The surface this antibody covers on its target, an Mth938-like domain-containing protein from Alphaproteobacteria, is made of short strands, their adjoining loops and one face of a helix. It mixes exposed hydrophobic side chains with acidic ones. All effects on binding described here are estimated from computed structures, and none has been tested experimentally.

The target sequence is: MELSNTDFGSQPPIDAYGEMGFRIDKKRVEGSMYLLPDVGMFPWGVTAIDQVTPDHFVEIAAAIESFDLLLIGTGASLQFPSKEVREHLINIPLHFEVMDTGAACRTYNVLLGEQRRVAAALIAVE

The starting antibody Fv is: VH: QVQLVQSGAEVKKPGASVKVSCKAFGYTFTDDNMHWVRQAPGQGLEWVGWITPRRGLARYAQKFQGRVTMTRDTSISTAYMELSRLRSDDTAVYYCARSPRNLFQSEISWGQGTMVTVSS VL: DIQMTQSPSSVSASVGDRVTIACQASQYISNNLNWYQQRPGKAPQLLIYAASSLASGVPSRFSGSGSGTDFTLTINSLQPEDFATYYCQQWHEMRLTFGGGTKLEIK

This is the structural model for those sequences.
Amino acid sequence: MELSNTDFGSQPPIDAYGEMGFRIDKKRVEGSMYLLPDVGMFPWGVTAIDQVTPDHFVEIAAAIESFDLLLIGTGASLQFPSKEVREHLINIPLHFEVMDTGAACRTYNVLLGEQRRVAAALIAVE
Amino acid sequence: QVQLVQSGAEVKKPGASVKVSCKAFGYTFTDDNMHWVRQAPGQGLEWVGWITPRRGLARYAQKFQGRVTMTRDTSISTAYMELSRLRSDDTAVYYCARSPRNLFQSEISWGQGTMVTVSS
Amino acid sequence: DIQMTQSPSSVSASVGDRVTIACQASQYISNNLNWYQQRPGKAPQLLIYAASSLASGVPSRFSGSGSGTDFTLTINSLQPEDFATYYCQQWHEMRLTFGGGTKLEIK
């Protein structure tokens, strides 16, 4: 039997979310974060999607060759980023999908387990 | 045991370039990130930049943008920092430092430092 | 870039004293802050990560506190080996920055 290529050595899955943070690689992360394949995990510096500006994607865009899809987790419920942000991402171009944070965490783990090159930018929730 | 071994001290003239190496032992080189930090004599710590060894993606402090290049050779688990157009205020000890990919800096390993002296 | 301001730049204290060192960020950084100890002639060593968590092997007389923009390193019952320079460092952004350092001198 061929062993699954579920090697998460380049990027660990998200183990839990809530209480304004996440658990990843057995450690608690406080606040919103972004995850870049083969680069790492970083604080995102926002607490709600309406605080997100084009500048919040500068480092994500700089790593665009590391991923094929960005998942944007918008908090407790689906909320679209501003028109300014959406237009910015399209013009890079950067392929993205918008969903609530819980959905983004679950989708991220599924795609990571399928060996997909997926990035995530996640607003923390309660 | 994680260990980072840096190349030896360098003396350079203004206008030259220097390339410092940092060989990694005791972990999978491509799983973690490598930072470069310098310290001028009697001064504080200054972040120069970092590189992700798996992809070779590098980011630099604004001050060094255009003069620094960070590279690596994954076949020998070695990271490099090259600083060009040297001037006397580049005289410093240059450290490499390994950080976990997740940046929850709970475990940081430092090289021994490389003294770079720039003098006319 | 996020500017990190440490105070004081130096402090003199006696063995057994309680010493407090402050670090202020130019913007909100949550708890994304580390403290380092550097003894003369040595590479820095991680002391505190994520504002308040002790690194492995660090004595319990060291503690960190704070969140947002204002952070504090406290050394309870100062020992002679604590003579060193202390740096804060933010990791809220991919481009890291250090504070200017606080030199602790033992009287």

Residues are numbered sequentially along each chain, not by an antibody scheme. At the start, the heavy chain lies over the target's Asp38 to Phe42 and reaches its Ser10, Val29 and helix, while the light chain meets target Tyr34, Phe42, Pro43 and Glu59. Each variant is built on, and compared with, the best design so far, called the working design.

Heavy-chain R55F+L103D+F104P, within the binding loops, is predicted to strongly disfavor binding. Beforehand, Arg55 forms a salt bridge with target Asp38, while Leu103 and Phe104 rest against target Phe42 and Val29. The variant cannot be placed reliably on the target. A carboxylate on a hydrophobic patch and a proline constraining the loop are both plausible costs, but the three mutations cannot be judged separately.

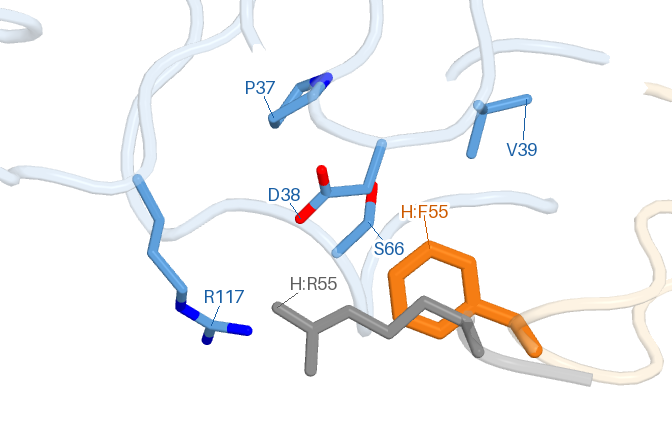
Heavy-chain R55F, with the old side chain gray, the new one orange, and target residues including Asp38 and Arg117 blue. Dashes in these pictures mark polar contacts in a single prediction; the text goes by what most predictions agree on, which may be fewer bonds.

The predicted affinity of the light-chain M94G variant, set against the working design, comes out behind. Met94 lies against target Tyr34, Phe42 and Glu59, and glycine has no side chain to fill that space. With no dependable model of the new complex, we can only infer that this packing matters in the present setting.

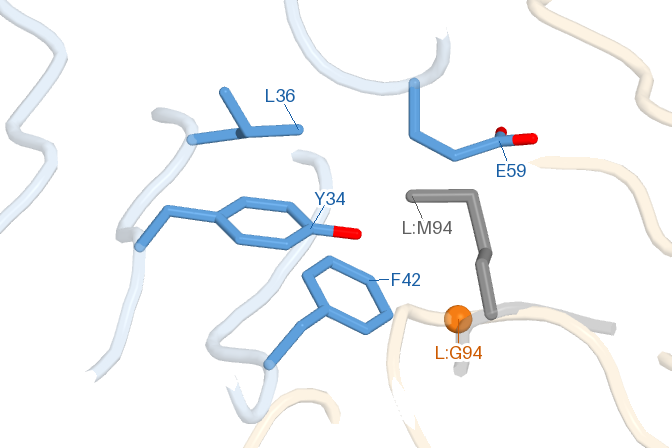
Light-chain M94G beside target Tyr34, Leu36, Phe42 and Glu59.

Under heavy-chain R54F+R55N plus light-chain W91R, the modeled affinity moves downward. Both arginines originally pair with target Asp38, and Trp91 sits against target Pro43. The variant removes both positive charges from that aspartate and swaps an aromatic ring for a charged group. Its binding geometry is uncertain, and no one mutation can be blamed.

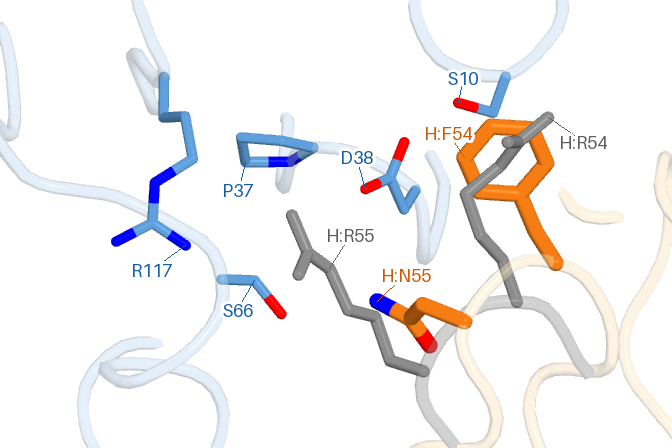
Heavy-chain R54F+R55N near target Ser10, Asp38 and Arg117.

Introduce heavy-chain R54Y and what you get is a decline in predicted binding. Arg54 touches target Ser10 and makes a salt bridge with target Asp38. Tyrosine can donate a hydrogen bond but cannot supply the charge, so losing the ion pair is the likely cost, though no trustworthy structure shows where the ring goes.

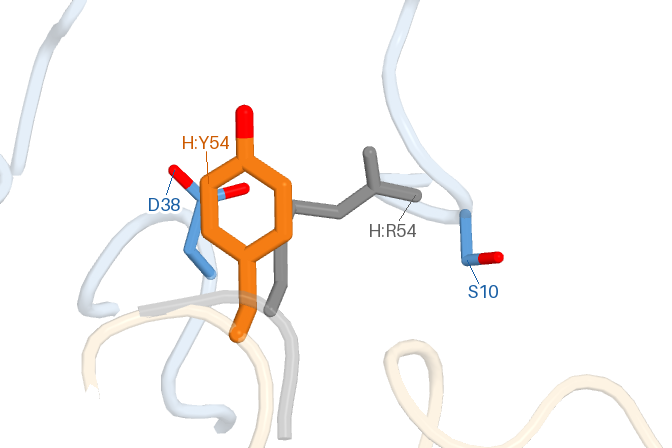
Heavy-chain R54Y with target Ser10 and Asp38.

What heavy-chain F104I does, basically, is reduce computed binding. Phe104, in the third heavy-chain loop, leans on Val29 in a target strand. Isoleucine is also hydrophobic, but it branches right next to the backbone and may fit this spot poorly. That remains a guess, since the variant's placement is unresolved.

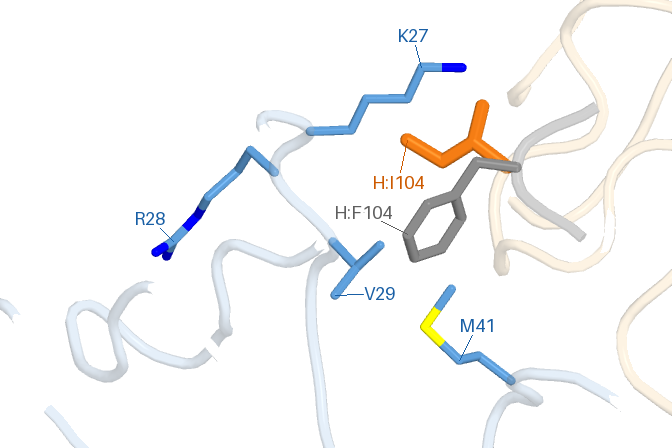
Heavy-chain F104I near target Lys27, Arg28, Val29 and Met41.

On its own, R55N in the second heavy-chain loop is predicted to favor binding. Arg55 pairs with target Asp38 but also sits close to the positive charge of target Arg117. Asparagine only grazes target Pro37, Asp38, Val39 and Ser66. Relief from repulsion may outweigh the lost salt bridge, which is a reason to check every neighbor of a charged residue. This variant becomes the working design.

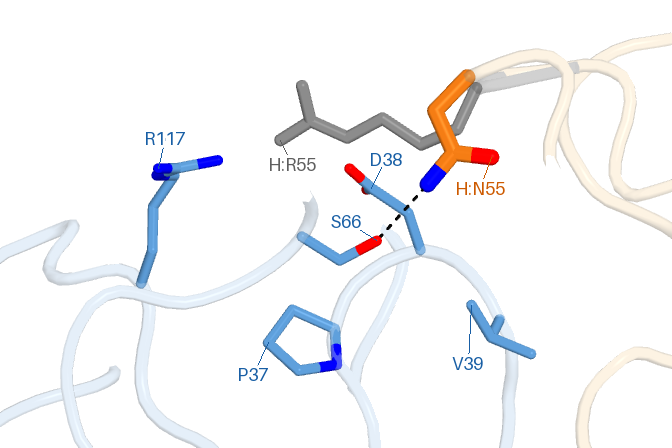
Heavy-chain R55N among target Pro37, Asp38, Val39, Ser66 and Arg117.

Set against that design, heavy-chain R59S+R101Q plus light-chain N32S comes out behind in predicted affinity. Ser59 gives up the salt bridge to target Glu59 and the contact with target Ala62. Gln101 keeps hydrogen bonds to the target backbone at Asp38 and Met41 but loses the one at Ser10, and Ser32 hardly reaches target Pro43. In the light chain, Trp91 also leaves that proline, Arg95 loses its own salt bridge to target Glu59, and Glu93 ends up near that like charge. Poorer charge pairing at the helix is one reasonable explanation.

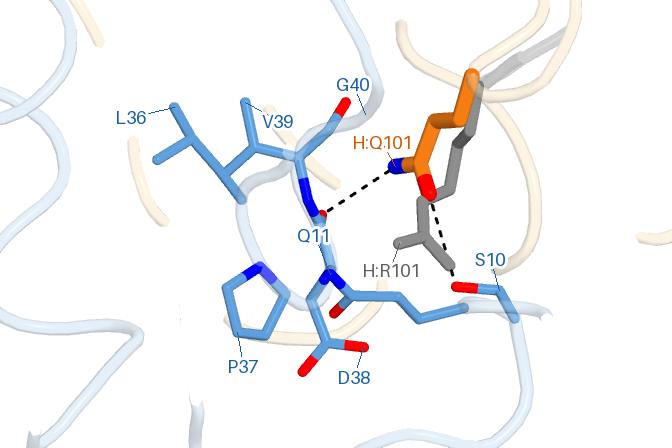
Heavy-chain R101Q with target residues including Ser10, Asp38, Val39 and Gly40.

Under light-chain N32F, the expected affinity moves sharply downward. Both asparagine and phenylalanine lie against target Pro43, so the contacts do not explain the drop. The position may simply have too little room for a large ring.

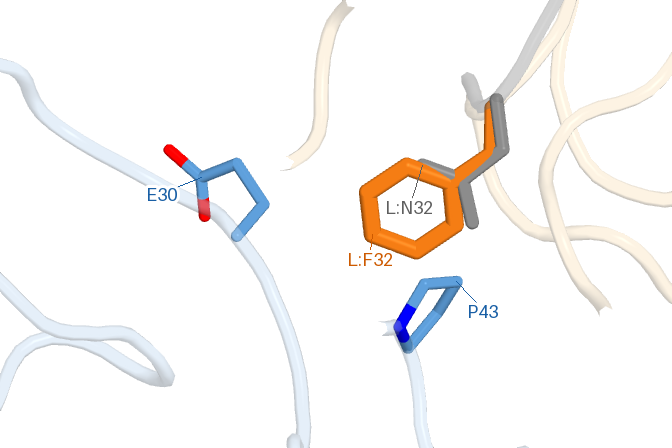
Light-chain N32F beside target Glu30 and Pro43.

Introduce light-chain H92M and you get a large improvement in modeled binding. His92 only brushes target Pro43 and Gly45, whereas methionine settles along Pro43, Trp44 and Gly45. Its flexible, nonpolar side chain probably follows this stretch better than a rigid, polar ring. Light-chain Trp91 also gains contact with target Phe42, and light-chain Glu93 touches and hydrogen-bonds to target Tyr34. Meanwhile, light-chain Met94 comes off that tyrosine and heavy-chain Thr52 eases away from target Val39. H92M is carried forward.

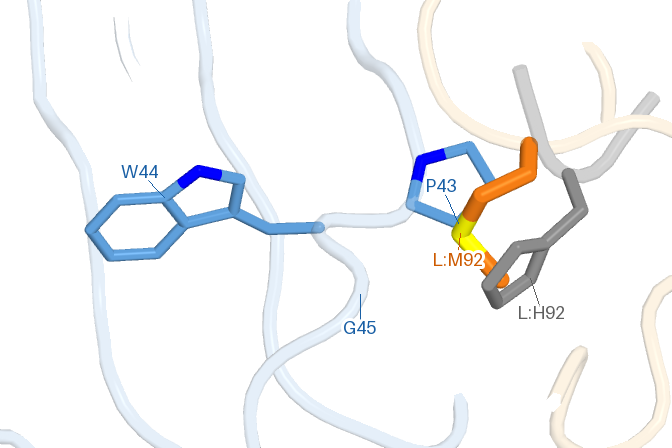
Light-chain H92M against target Pro43, Trp44 and Gly45.

What heavy-chain T52S+F104L plus light-chain M94G does is boost predicted binding. Ser52 hydrogen-bonds to the backbone of target Asp38, which threonine scarcely reached. Leu104 keeps target Val29 but drops phenylalanine's contacts with target Met41 and Pro43, and Gly94 retains only a faint touch on target Phe42. Light-chain Glu93 now bonds to target Tyr34 through its backbone and gains a hydrogen bond to the backbone of target Gly45.

M94G was unfavorable alone, so either its companions offset the cost or methionine matters less once it has left target Tyr34. No single mutation can take the credit, and all three enter the working design.

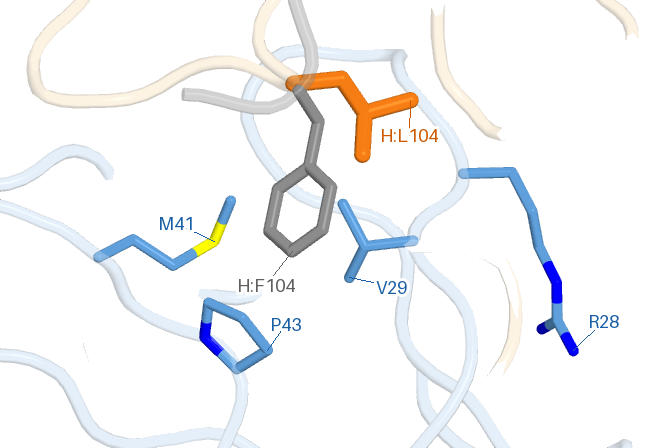
Heavy-chain F104L near target Arg28, Val29, Met41 and Pro43.

Heavy-chain N55Y has a neutral influence on computed binding. Asn55 by now rests on target Asp38. Tyrosine keeps that contact, extends to target Glu65 and Ser66, and hydrogen-bonds to target Arg117, but heavy-chain Ser52 loses its bond to the target backbone. The gains and the loss may cancel, and Asn55 stays.

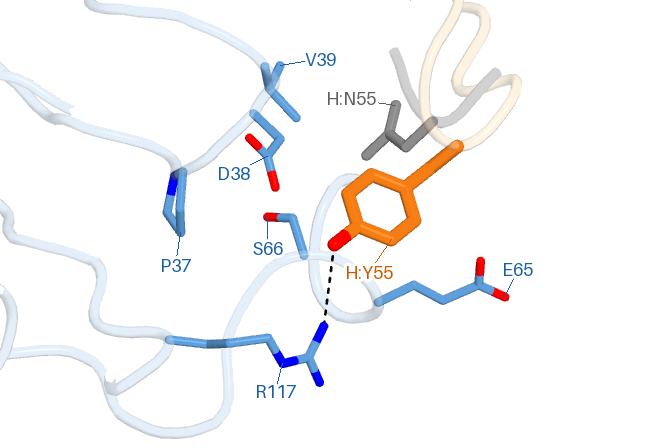
Heavy-chain N55Y with target residues including Asp38, Glu65, Ser66 and Arg117.

The predicted affinity of heavy-chain D31E+L104Q plus light-chain Y28W comes out about even with the working design. Neither acid at heavy-chain position 31 holds a lasting contact, and either ring at light-chain position 28 sits on target Thr47. Gln104 only skims target Arg28 and Val29, weakening leucine's contact with the valine. Elsewhere, heavy-chain Arg54 gains a hydrogen bond to target Ser10 as light-chain Trp91 leaves target Phe42. These small trades seem to balance, and the mutations are not kept.

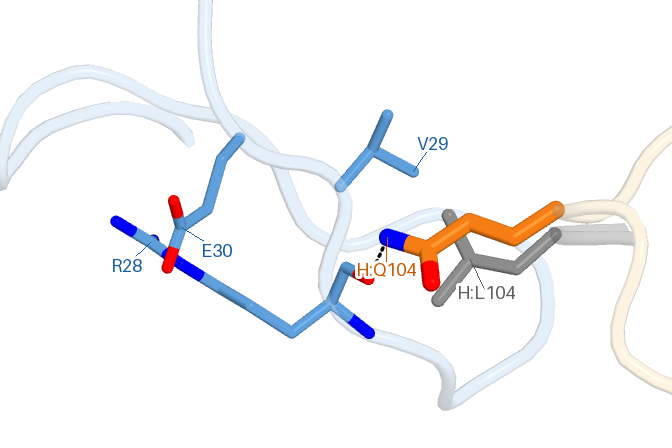
Heavy-chain L104Q beside target Arg28, Val29 and Glu30.

Under heavy-chain N102Q, the modeled affinity hardly moves. One extra methylene turns a glancing touch on target Met41 into fuller contact, but ordering a longer polar side chain may cost as much as that returns. The working design keeps Asn102.

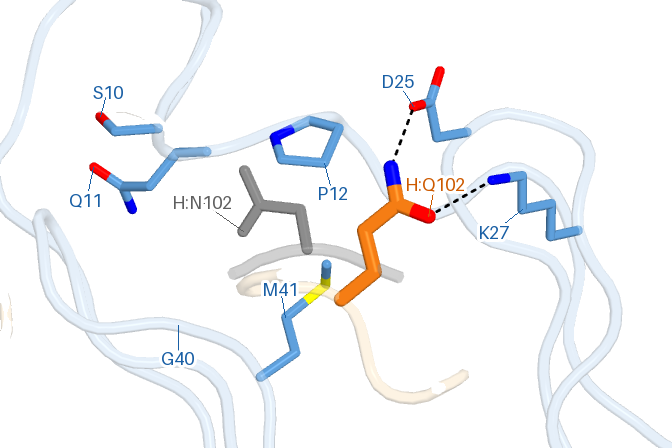
Heavy-chain N102Q with target residues including Gly40 and Met41.

Introduce light-chain E93S and the result is a steep decline in predicted binding. Serine preserves the hydrogen bonds that the binder's backbone makes to target Tyr34 and Pro43, and adds another to that proline's backbone. However, it loses glutamate's contact with target Trp44 and its bond to the backbone of target Gly45, which suggests that reach matters here. Farther away, heavy-chain Arg54 loses its salt bridge with target Asp38, and heavy-chain Leu57 leaves target Ala62. Glu93 stays.

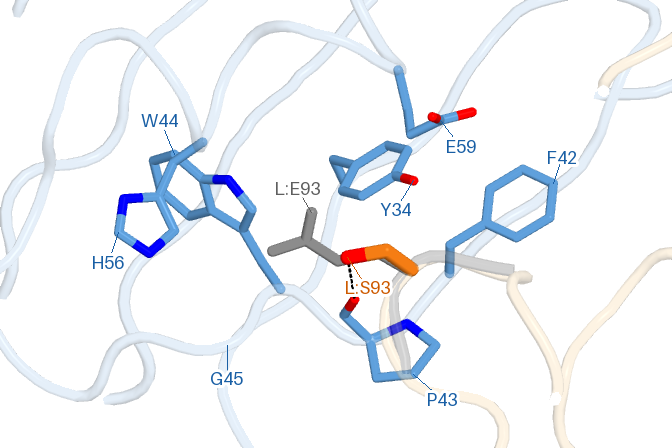
Light-chain E93S with target residues including Tyr34, Pro43, Trp44 and Gly45.

What light-chain M92I does, basically, is leave expected binding as it was. Isoleucine still covers target Pro43 and Gly45, though it misses Trp44. Light-chain Glu93 loses its bond to target Gly45, while light-chain Asn31 gains one to target Glu30. Nonpolar coverage seems to count for more than exact shape here, and Met92 is retained.

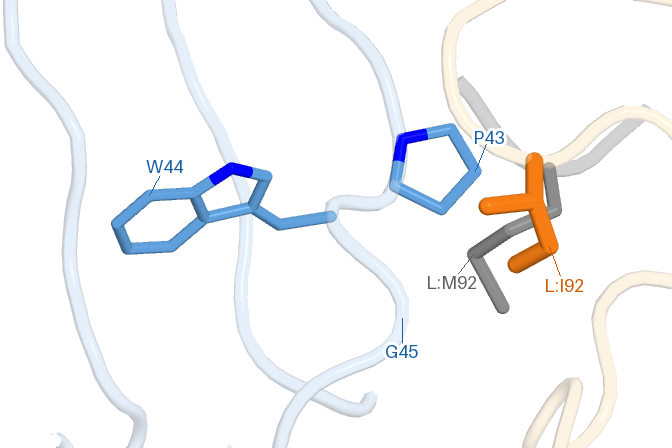
Light-chain M92I against target Pro43, Trp44 and Gly45.

Heavy-chain L103I+L104W plus light-chain N31T is predicted to have a neutral influence on binding. Where Leu103 just reaches target Met41, isoleucine meets target Val29, Met41, Phe42 and Pro43. Trp104 spreads beyond Val29 to the target's Ile24, Lys27, Arg28 and Met41, and hydrogen-bonds to the Arg28 backbone. Against this, Thr31 loosens the contact with target Glu30, and heavy-chain Arg101 loses its backbone pairing with target Met41. Those losses may offset the added packing, and the working design is unchanged.

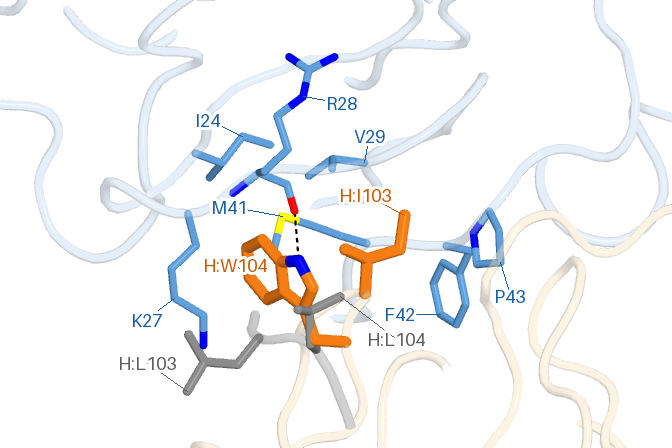
Heavy-chain L103I+L104W, with the old binder laid onto the new pose, near target residues including Arg28, Val29, Met41 and Phe42.

The best design overall carries heavy-chain T52S+R55N+F104L and light-chain H92M+M94G. It is predicted to bind far better than the start, and its interface is modeled with confidence.

Its sequence is: VH: QVQLVQSGAEVKKPGASVKVSCKAFGYTFTDDNMHWVRQAPGQGLEWVGWISPRNGLARYAQKFQGRVTMTRDTSISTAYMELSRLRSDDTAVYYCARSPRNLLQSEISWGQGTMVTVSS VL: DIQMTQSPSSVSASVGDRVTIACQASQYISNNLNWYQQRPGKAPQLLIYAASSLASGVPSRFSGSGSGTDFTLTINSLQPEDFATYYCQQWMEGRLTFGGGTKLEIK

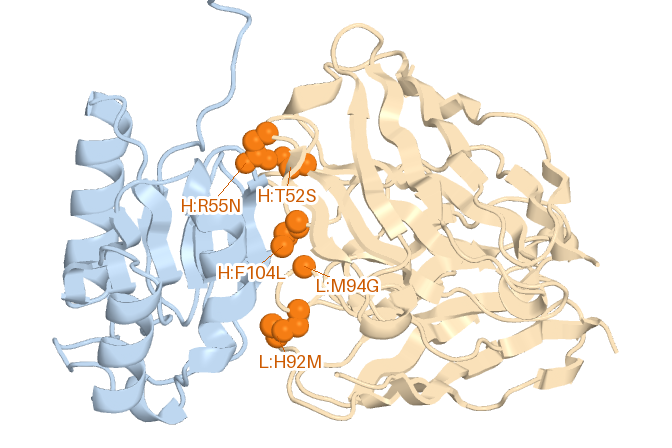
The whole final complex, with the target pale blue, the binder pale orange, and side chains that differ from the start as orange spheres.

The predictions favor a binder that follows the target from Asp38 to Gly45, combining backbone hydrogen bonds with nonpolar packing. In the light chain, this means methionine or isoleucine at 92, a glutamate at 93 that reaches target Trp44 and Gly45, and compact Asn32 beside target Pro43. Light-chain Trp91 and heavy-chain Trp50 cover target Phe42, while heavy-chain Asn33, Ser52 and Arg101 bond to the target backbone.

Positive charge appears most useful at heavy-chain Arg54, facing target Asp38, and at heavy-chain Arg59 and light-chain Arg95, facing target Glu59. Heavy-chain position 55, near target Arg117, fares better uncharged. Leucine suffices at heavy-chain 104, and extra contacts around it bring no predicted gain. The predictions argue against a bulky ring at light-chain 32, serine at light-chain 93, an aromatic residue at heavy-chain 54 and isoleucine at heavy-chain 104, and they support glycine at light-chain 94 only alongside the other retained mutations.